# Side-chain changes in a minibinder against adenine phosphoribosyltransferase

Target, adenine phosphoribosyltransferase: MSRERLRAVRDRVRSFPDFPVPGVLFRDISPLLKDPVAFKALIDLLEDHLRASFPKVDVIAGLDSRGFLIGPPLAQRLGVGFVLIRKKGKLPGPTESISYALEYGKAELEIQSDAVEAGQKVVVVDDLLATGGTMCAACKLLARLKADILECLVVIELKGLRGAAKLEAIPFHSLLQYD

Starting binder: DRFAEKARDYQALLEEFLRKKDDLDSDDAFILIQMGRAIRRLRRRVRARGDDSEENRELMERIRELLRMLREIGEHN

Here is the predicted structure of the unmutated complex.
Amino acid sequence: MSRERLRAVRDRVRSFPDFPVPGVLFRDISPLLKDPVAFKALIDLLEDHLRASFPKVDVIAGLDSRGFLIGPPLAQRLGVGFVLIRKKGKLPGPTESISYALEYGKAELEIQSDAVEAGQKVVVVDDLLATGGTMCAACKLLARLKADILECLVVIELKGLRGAAKLEAIPFHSLLQYD
Amino acid sequence: DRFAEKARDYQALLEEFLRKKDDLDSDDAFILIQMGRAIRRLRRRVRARGDDSEENRELMERIRELLRMLREIGEHN
């Protein structure tokens, strides 16, 4: 993986202390998305990783809401489709849904019943992994549709929250790691 | 005291979360987890200060109460 491209991506992640509340250090990817060189480098790195890791990817699934910023460009590069996993109540038609208790609150996610077919090879994408609860719920939802989940893929991992462990046997990859 | 100000800010925020705990979502969960880390850092810094004053003992008790509030929020979900 190119060290120069990774550095270009890292240099465009901005940090805001005490946002949205005191004591939180917010990792802001807006400068990354706005810079066409850095944004291209980001999608190139994700594409290269997937092509090196998996002989076939059938579909990219993105998590509400910032996975929707990463997933479509990546799907386009791979020549595959993109599907939405949304907060419950935001998708039309027949849906599958899951309510899953987190340490605080719930994840309530849904996917359209025809979003994936049984056996399709899916990569699940989001911008950031924190505790892994939302990603874990998304994976359970895809498993109900009989998808073959190849990997959960994020731009930023907050390693101190140990979210990757919540994904159990499902492979996980992150481009940038923070504590 | 800057530490005491932070503790008061956390208390106001946690009281807000206690009022909405049946309606917490994944964004709220992320905030609460990160706030818990910040409160535990605050506890470590106040302890490391080594101050035996009555004000510092009161601050440490307030920090303990903040951590109890976090547990209460988690137990209802």

All structures and binding outcomes described here are computed predictions, not measurements.

## Candidate 1: K6Y/S26K

With K6Y/S26K, predicted binding improves relative to the starting design. The starting binder has no reliable placement on the target, whereas this candidate does. Y6, in helix 1, rests against target P22. K26, in helix 2, forms salt bridges with target D126 and D127 and touches target T134. An aromatic ring suits proline, and lysine complements the acidic pair, so either change could be responsible. Both are carried forward.

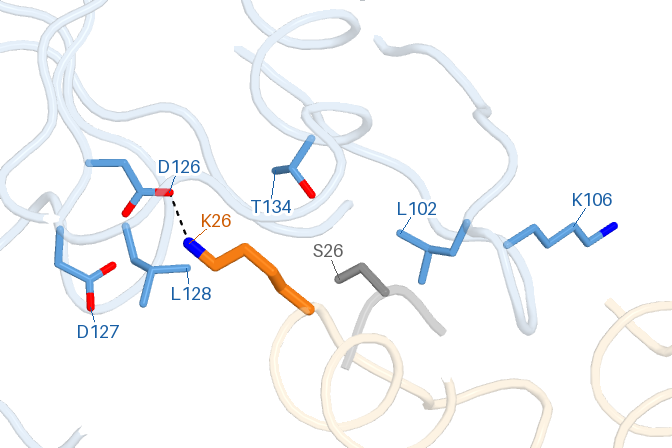
S26K near target D126, D127 and T134, with the old side chain in gray, the new one in orange and target residues in blue. These views use one predicted model apiece and draw its polar contacts as dashes; the text counts only contacts that most of the models share.

## Candidate 2: F30L

Versus the running best, F30L is predicted to bind better. In helix 2, F30 lies against target L158 and L161, while L30 keeps only L158. Binder I33 also loses contact with target E103. The smaller side chain may fit this nonpolar patch more comfortably, though the contacts alone do not explain the gain. L30 is kept.

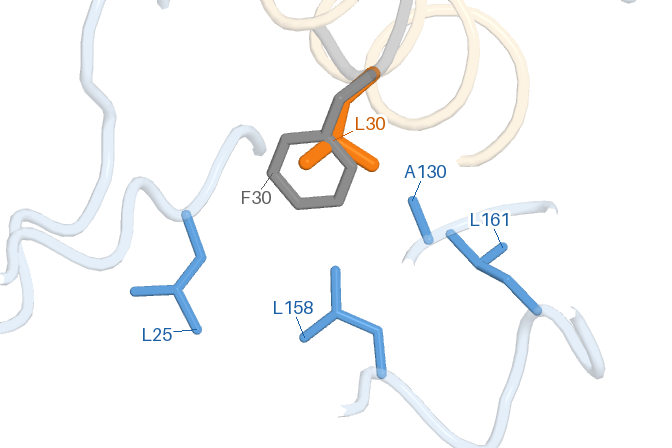
F30L among target L25, A130, L158 and L161.

## Candidate 3: I73L

Introduced into the running best, I73L produces a large loss in predicted binding. I73, in helix 3, packs against target Y104, but leucine only grazes Y104 and G105. Binder A29 and I33 gain contacts with target L102 and E103, respectively, without compensating. Since the side chains are isomers, the fit against the ring probably depends on where they branch. I73 stays.

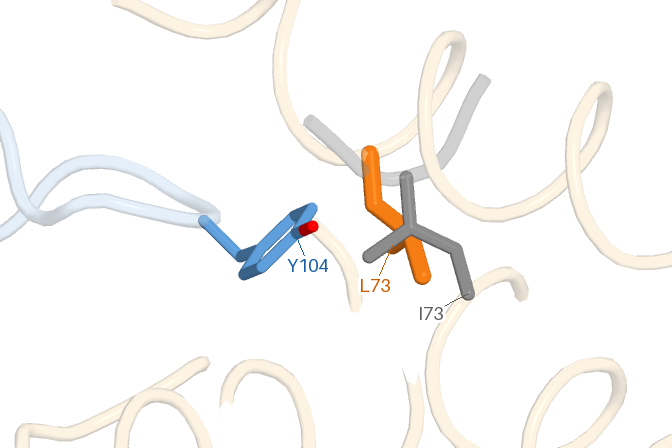
I73L beside target Y104.

## Candidate 4: G74R/H76N

Swapped into the running best, G74R/H76N impairs modelled binding. In helix 3, R74 leans on target E103 and Y104, which glycine hardly reaches. In the following loop, however, N76 gives up the histidine's packing against target A101 and G105 and its hydrogen bond to the target L102 backbone. That loss plausibly outweighs the added contact. Neither change is kept.

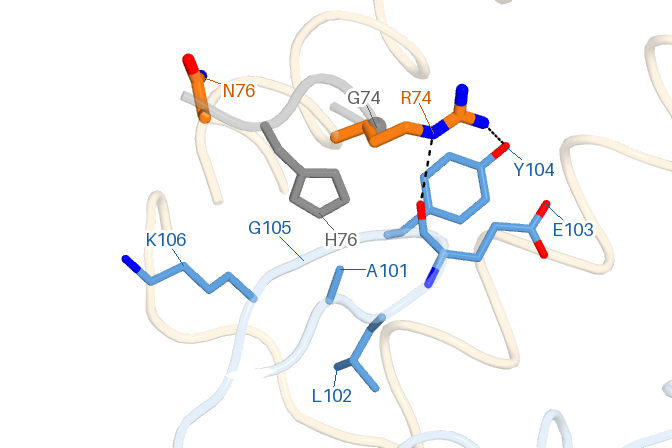
G74R/H76N along target residues A101 to K106.

## Candidate 5: D27W

What D27W does to predicted binding is weaken it greatly. D27, in helix 2, forms a salt bridge with target R66. Tryptophan lies against target F26 and R66 but offers no countercharge. The binder also shifts, and its K26 and I73 leave target T134 and Y104, respectively. Lost charge and added bulk may both contribute. D27 is retained.

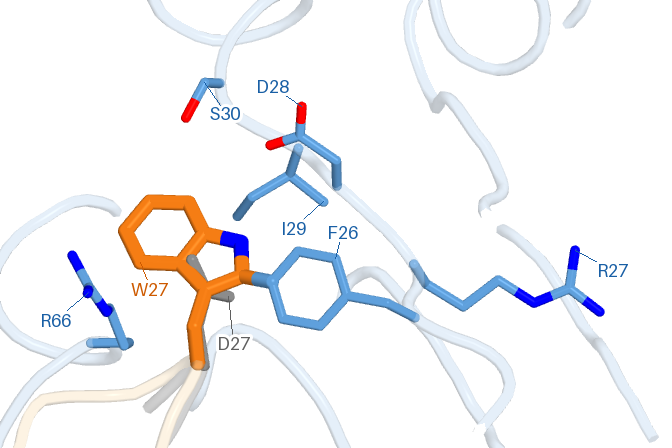
D27W near target F26 and R66, with the old binder superimposed on the new pose.

## Candidate 6: Y6M/Q34W

Think of Y6M/Q34W as a major downgrade to predicted binding. In the running best, Y6 meets target P22, while Q34 in helix 2 touches target V24 and hydrogen-bonds to the target L25 backbone. The candidate has no dependable bound structure. Removing the ring or replacing the slender amide with a bulky indole could explain this, and both changes are dropped.

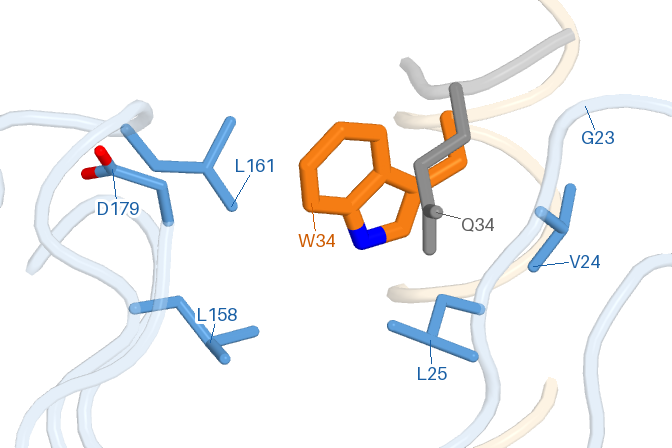
Q34W near target V24, L25, L158 and L161.

## Candidate 7: D22Q/D27W

With D22Q/D27W, computed binding deteriorates relative to the running best. Binder loop position 22 makes no lasting target contact before or after, and W27 again trades the salt bridge for packing against target F26 and R66. Binder D9 gains target P22, and binder K26 gains bonds to target D127 and the L128 backbone while leaving T134. Binder I33 and I73 both lose target Y104. The loss is milder than with D27W alone, for no reason evident at position 22. Neither change is kept.

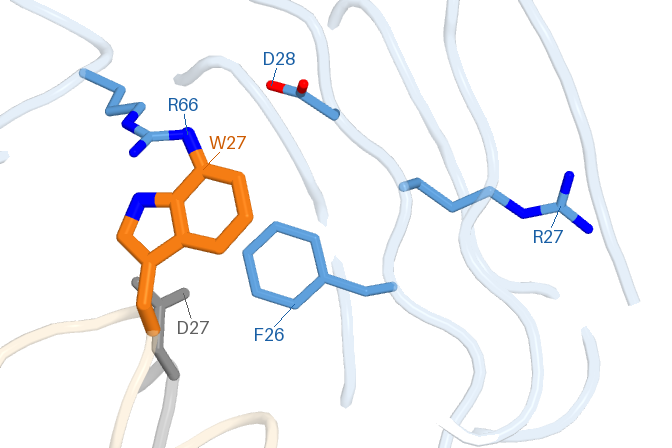
D27W with target F26, R27, D28 and R66.

## Candidate 8: Y10L/L13K

Versus the running best, Y10L/L13K is expected to bind far worse. In helix 1, Y10 covers target V21 and P22 and hydrogen-bonds to the P22 backbone, whereas L10 merely brushes V21. K13 preserves the leucine's contacts with target P20 and V21 but brings a charge to a nonpolar surface. Either could be costly, and gains elsewhere, including a hydrogen bond from binder Y6 to the target P22 backbone, do not make up for it. Y10 and L13 remain.

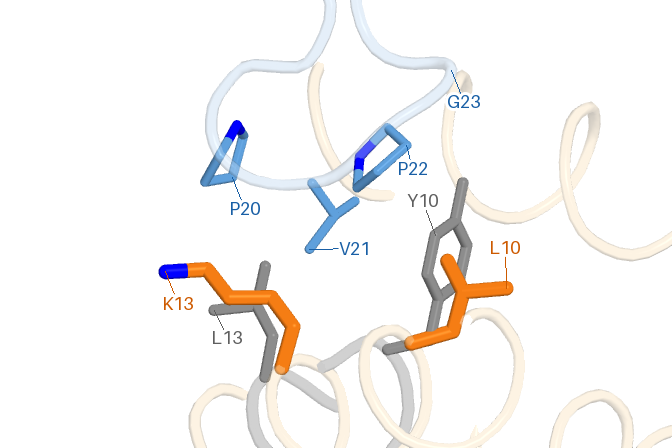
Y10L/L13K beside target P20, V21, P22 and G23.

## Candidate 9: D22R/L24E/L32H

Introduced into the running best, D22R/L24E/L32H produces a steep loss in predicted binding, leaving no trustworthy placement. Binder D22 has no stable target contact to lose, but L24 in the same loop and L32 in helix 2 both rest on target Y104. Polar replacements probably disrupt the hydrophobic cover around this ring, although no change is tested alone. All are discarded.

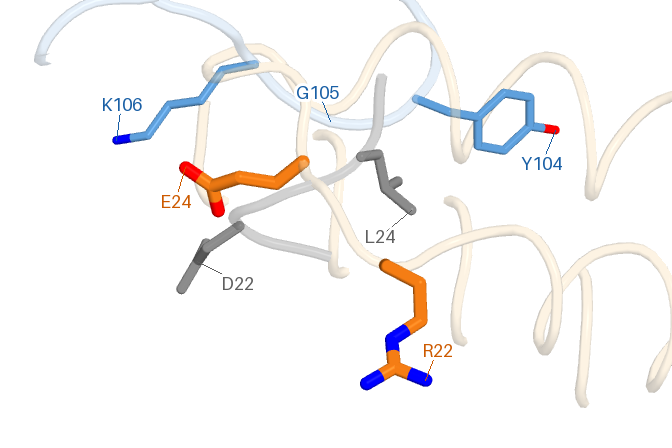
L24E and D22R with target Y104, G105 and K106, the candidate superimposed on the earlier design's pose.

## Candidate 10: K21S/K26G

Swapped into the running best, K21S/K26G severely impairs predicted binding. Position 21, in helix 1, has no persistent target contact as either residue. G26 forfeits the lysine's salt bridge to target D126 and its packing against T134, and glycine also tends to destabilize helices. Position 26 is therefore the likelier cause. Both lysines stay.

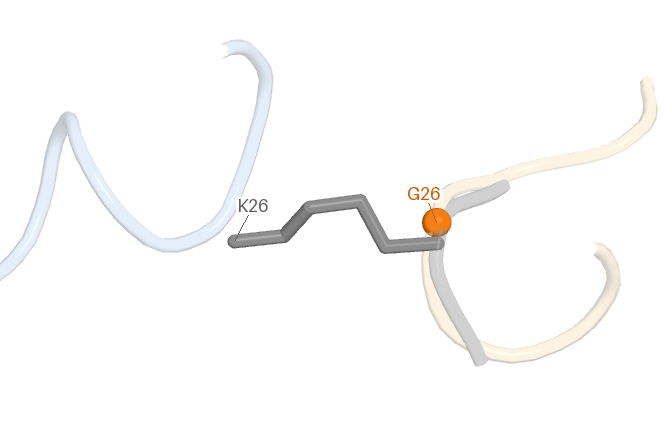
K26G, with the old binder superimposed on the new pose and no target residue near enough to draw.

## Candidate 11: D9A/A29I

What D9A/A29I does to modelled binding is strengthen it. In helix 2, A29 only skims target Y104, whereas the larger I29 settles against target L102. In helix 1, D9 grazes target V21, and A9 grazes both V21 and P22. Binder K26 exchanges its contact with target T134 for a salt bridge to D127 and a hydrogen bond to the L128 backbone, and binder D27 adds contact with target F26. Fuller hydrophobic packing and less charge beside a nonpolar loop may both help. The pair is carried forward.

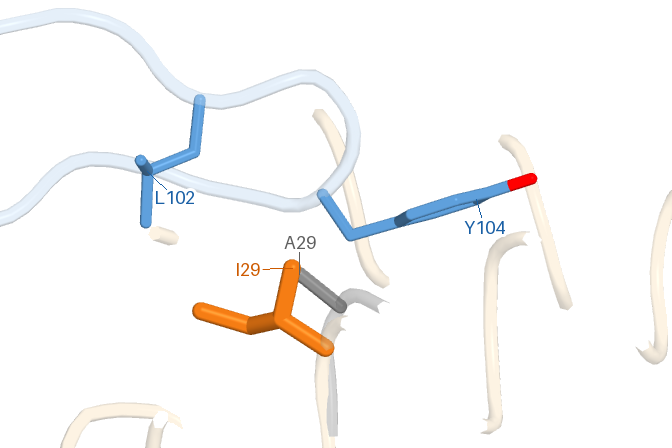
A29I with target L102 and Y104.

## Candidate 12: Y10L/K26Y/G74Y

Think of Y10L/K26Y/G74Y as a severe downgrade to computed binding, with no reliable complex. The changes remove Y10, which grips target V21 and P22, and K26, which bonds to target D126, D127 and L128. They also put a large ring where G74 lightly touches target E103 to G105. The result agrees with earlier losses involving positions 10 and 26 without singling out either. None is kept.

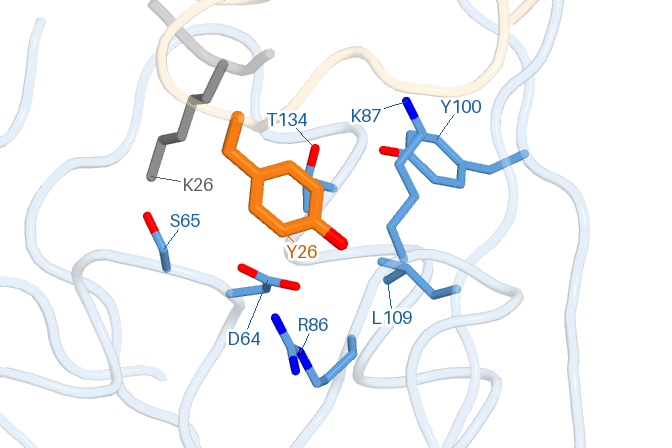
K26Y with target residues including D64, R86, K87 and T134.

## Candidate 13: K21A/R45Q/G74E

With K21A/R45Q/G74E, predicted binding stays about level with the running best. Neither position 21 nor position 45, in helix 2, engages the target steadily before or after. E74 turns a glancing contact with target Y104 into packing, and binder L30 gains target A130. As with G74R, added contact at position 74 comes without a net benefit. The running best stands.

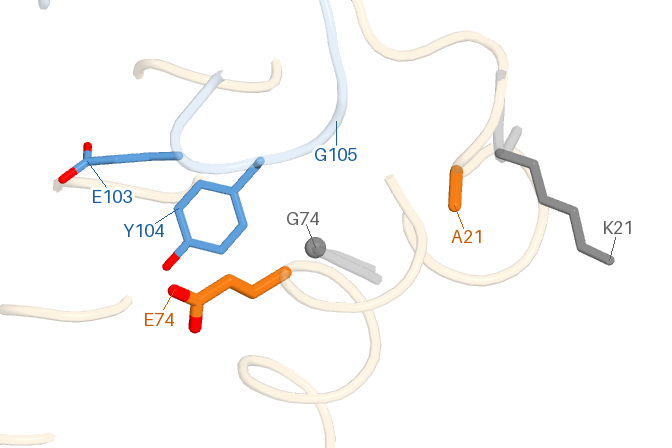
G74E and K21A, with target E103, Y104 and G105.

## Candidate 14: Y10F/L32E/R37Y

Versus the running best, Y10F/L32E/R37Y is predicted to bind far worse, and its placement becomes uncertain. F10 lacks the hydroxyl that presumably bonds to the target P22 backbone. E32 puts a charge where leucine meets target Y104, and Y37 replaces a helix 2 arginine that just reaches target G160 and L161. The first two changes seem the likelier causes, and all are set aside.

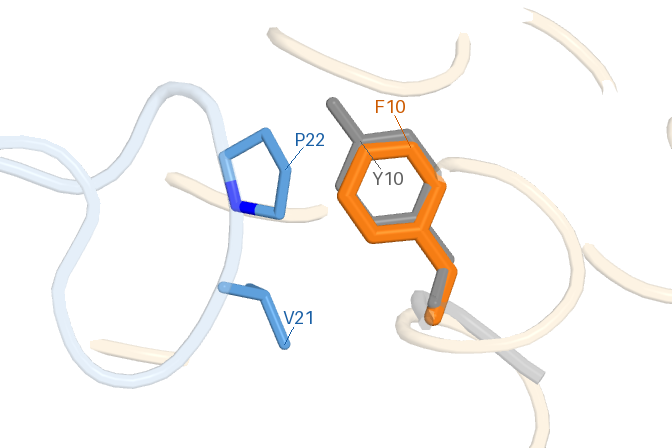
Y10F beside target V21 and P22.

## Candidate 15: A9Q/L24F/L30I

Introduced into the running best, A9Q/L24F/L30I produces a gain in predicted binding. Q9 rests against target P22, which alanine only brushes. L24 by now merely grazes target K87, whereas F24 packs against target Y104. I30 keeps target L158 and adds A130. Longer reach, an aromatic partner and altered branching may each improve the fit, but their contributions cannot be separated. All are kept.

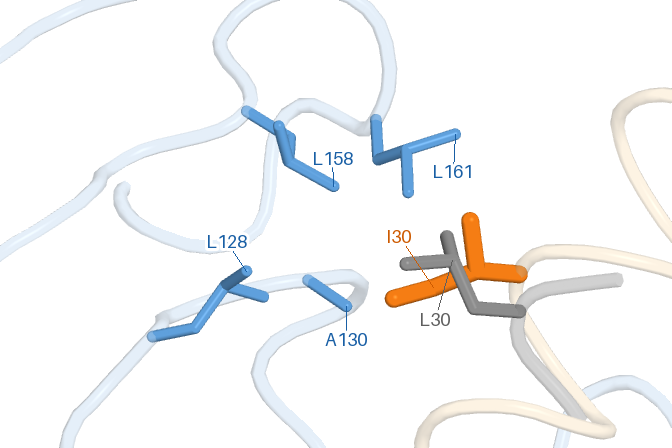
L30I among target L128, A130, L158 and L161.

## What the target wants from a binder

Candidate 15 is the overall best and is predicted to bind far better than the start, with a confidently modelled interface. It carries K6Y/D9Q/L24F/S26K/A29I/F30I.

Final binder: DRFAEYARQYQALLEEFLRKKDDFDKDDIIILIQMGRAIRRLRRRVRARGDDSEENRELMERIRELLRMLREIGEHN

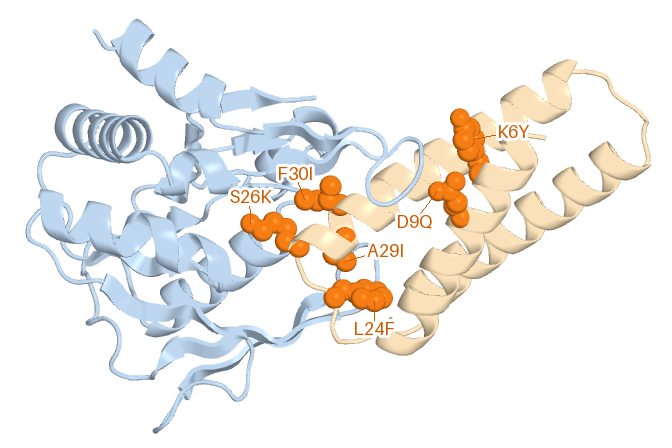
The whole final complex, with the target in pale blue, the binder in pale orange and side chains that differ from the start as orange spheres.

Against the target's P20–P22 loop, the predictions favor uncharged packing from binder Y6, Q9, Y10 and L13, supported by I31 and M35. Binder Y10 and Q34 add hydrogen bonds to the target backbone at P22 and L25.

Around target Y104, they favor hydrophobic cover from binder F24, L32, I33, L70 and I73, with binder I29 against target L102. Shape matters: isoleucine is preferred to leucine at binder position 73, and a medium aliphatic residue to phenylalanine at position 30, facing target L158.

They also favor matched charges, with binder K26 opposite target D126 and D127 and binder D27 opposite target R66. They argue against tryptophan at binder position 27 and, less directly because the changes come in combination, against replacing Y10, K26, Q34 or H76, or placing polar side chains at positions 13, 24 and 32.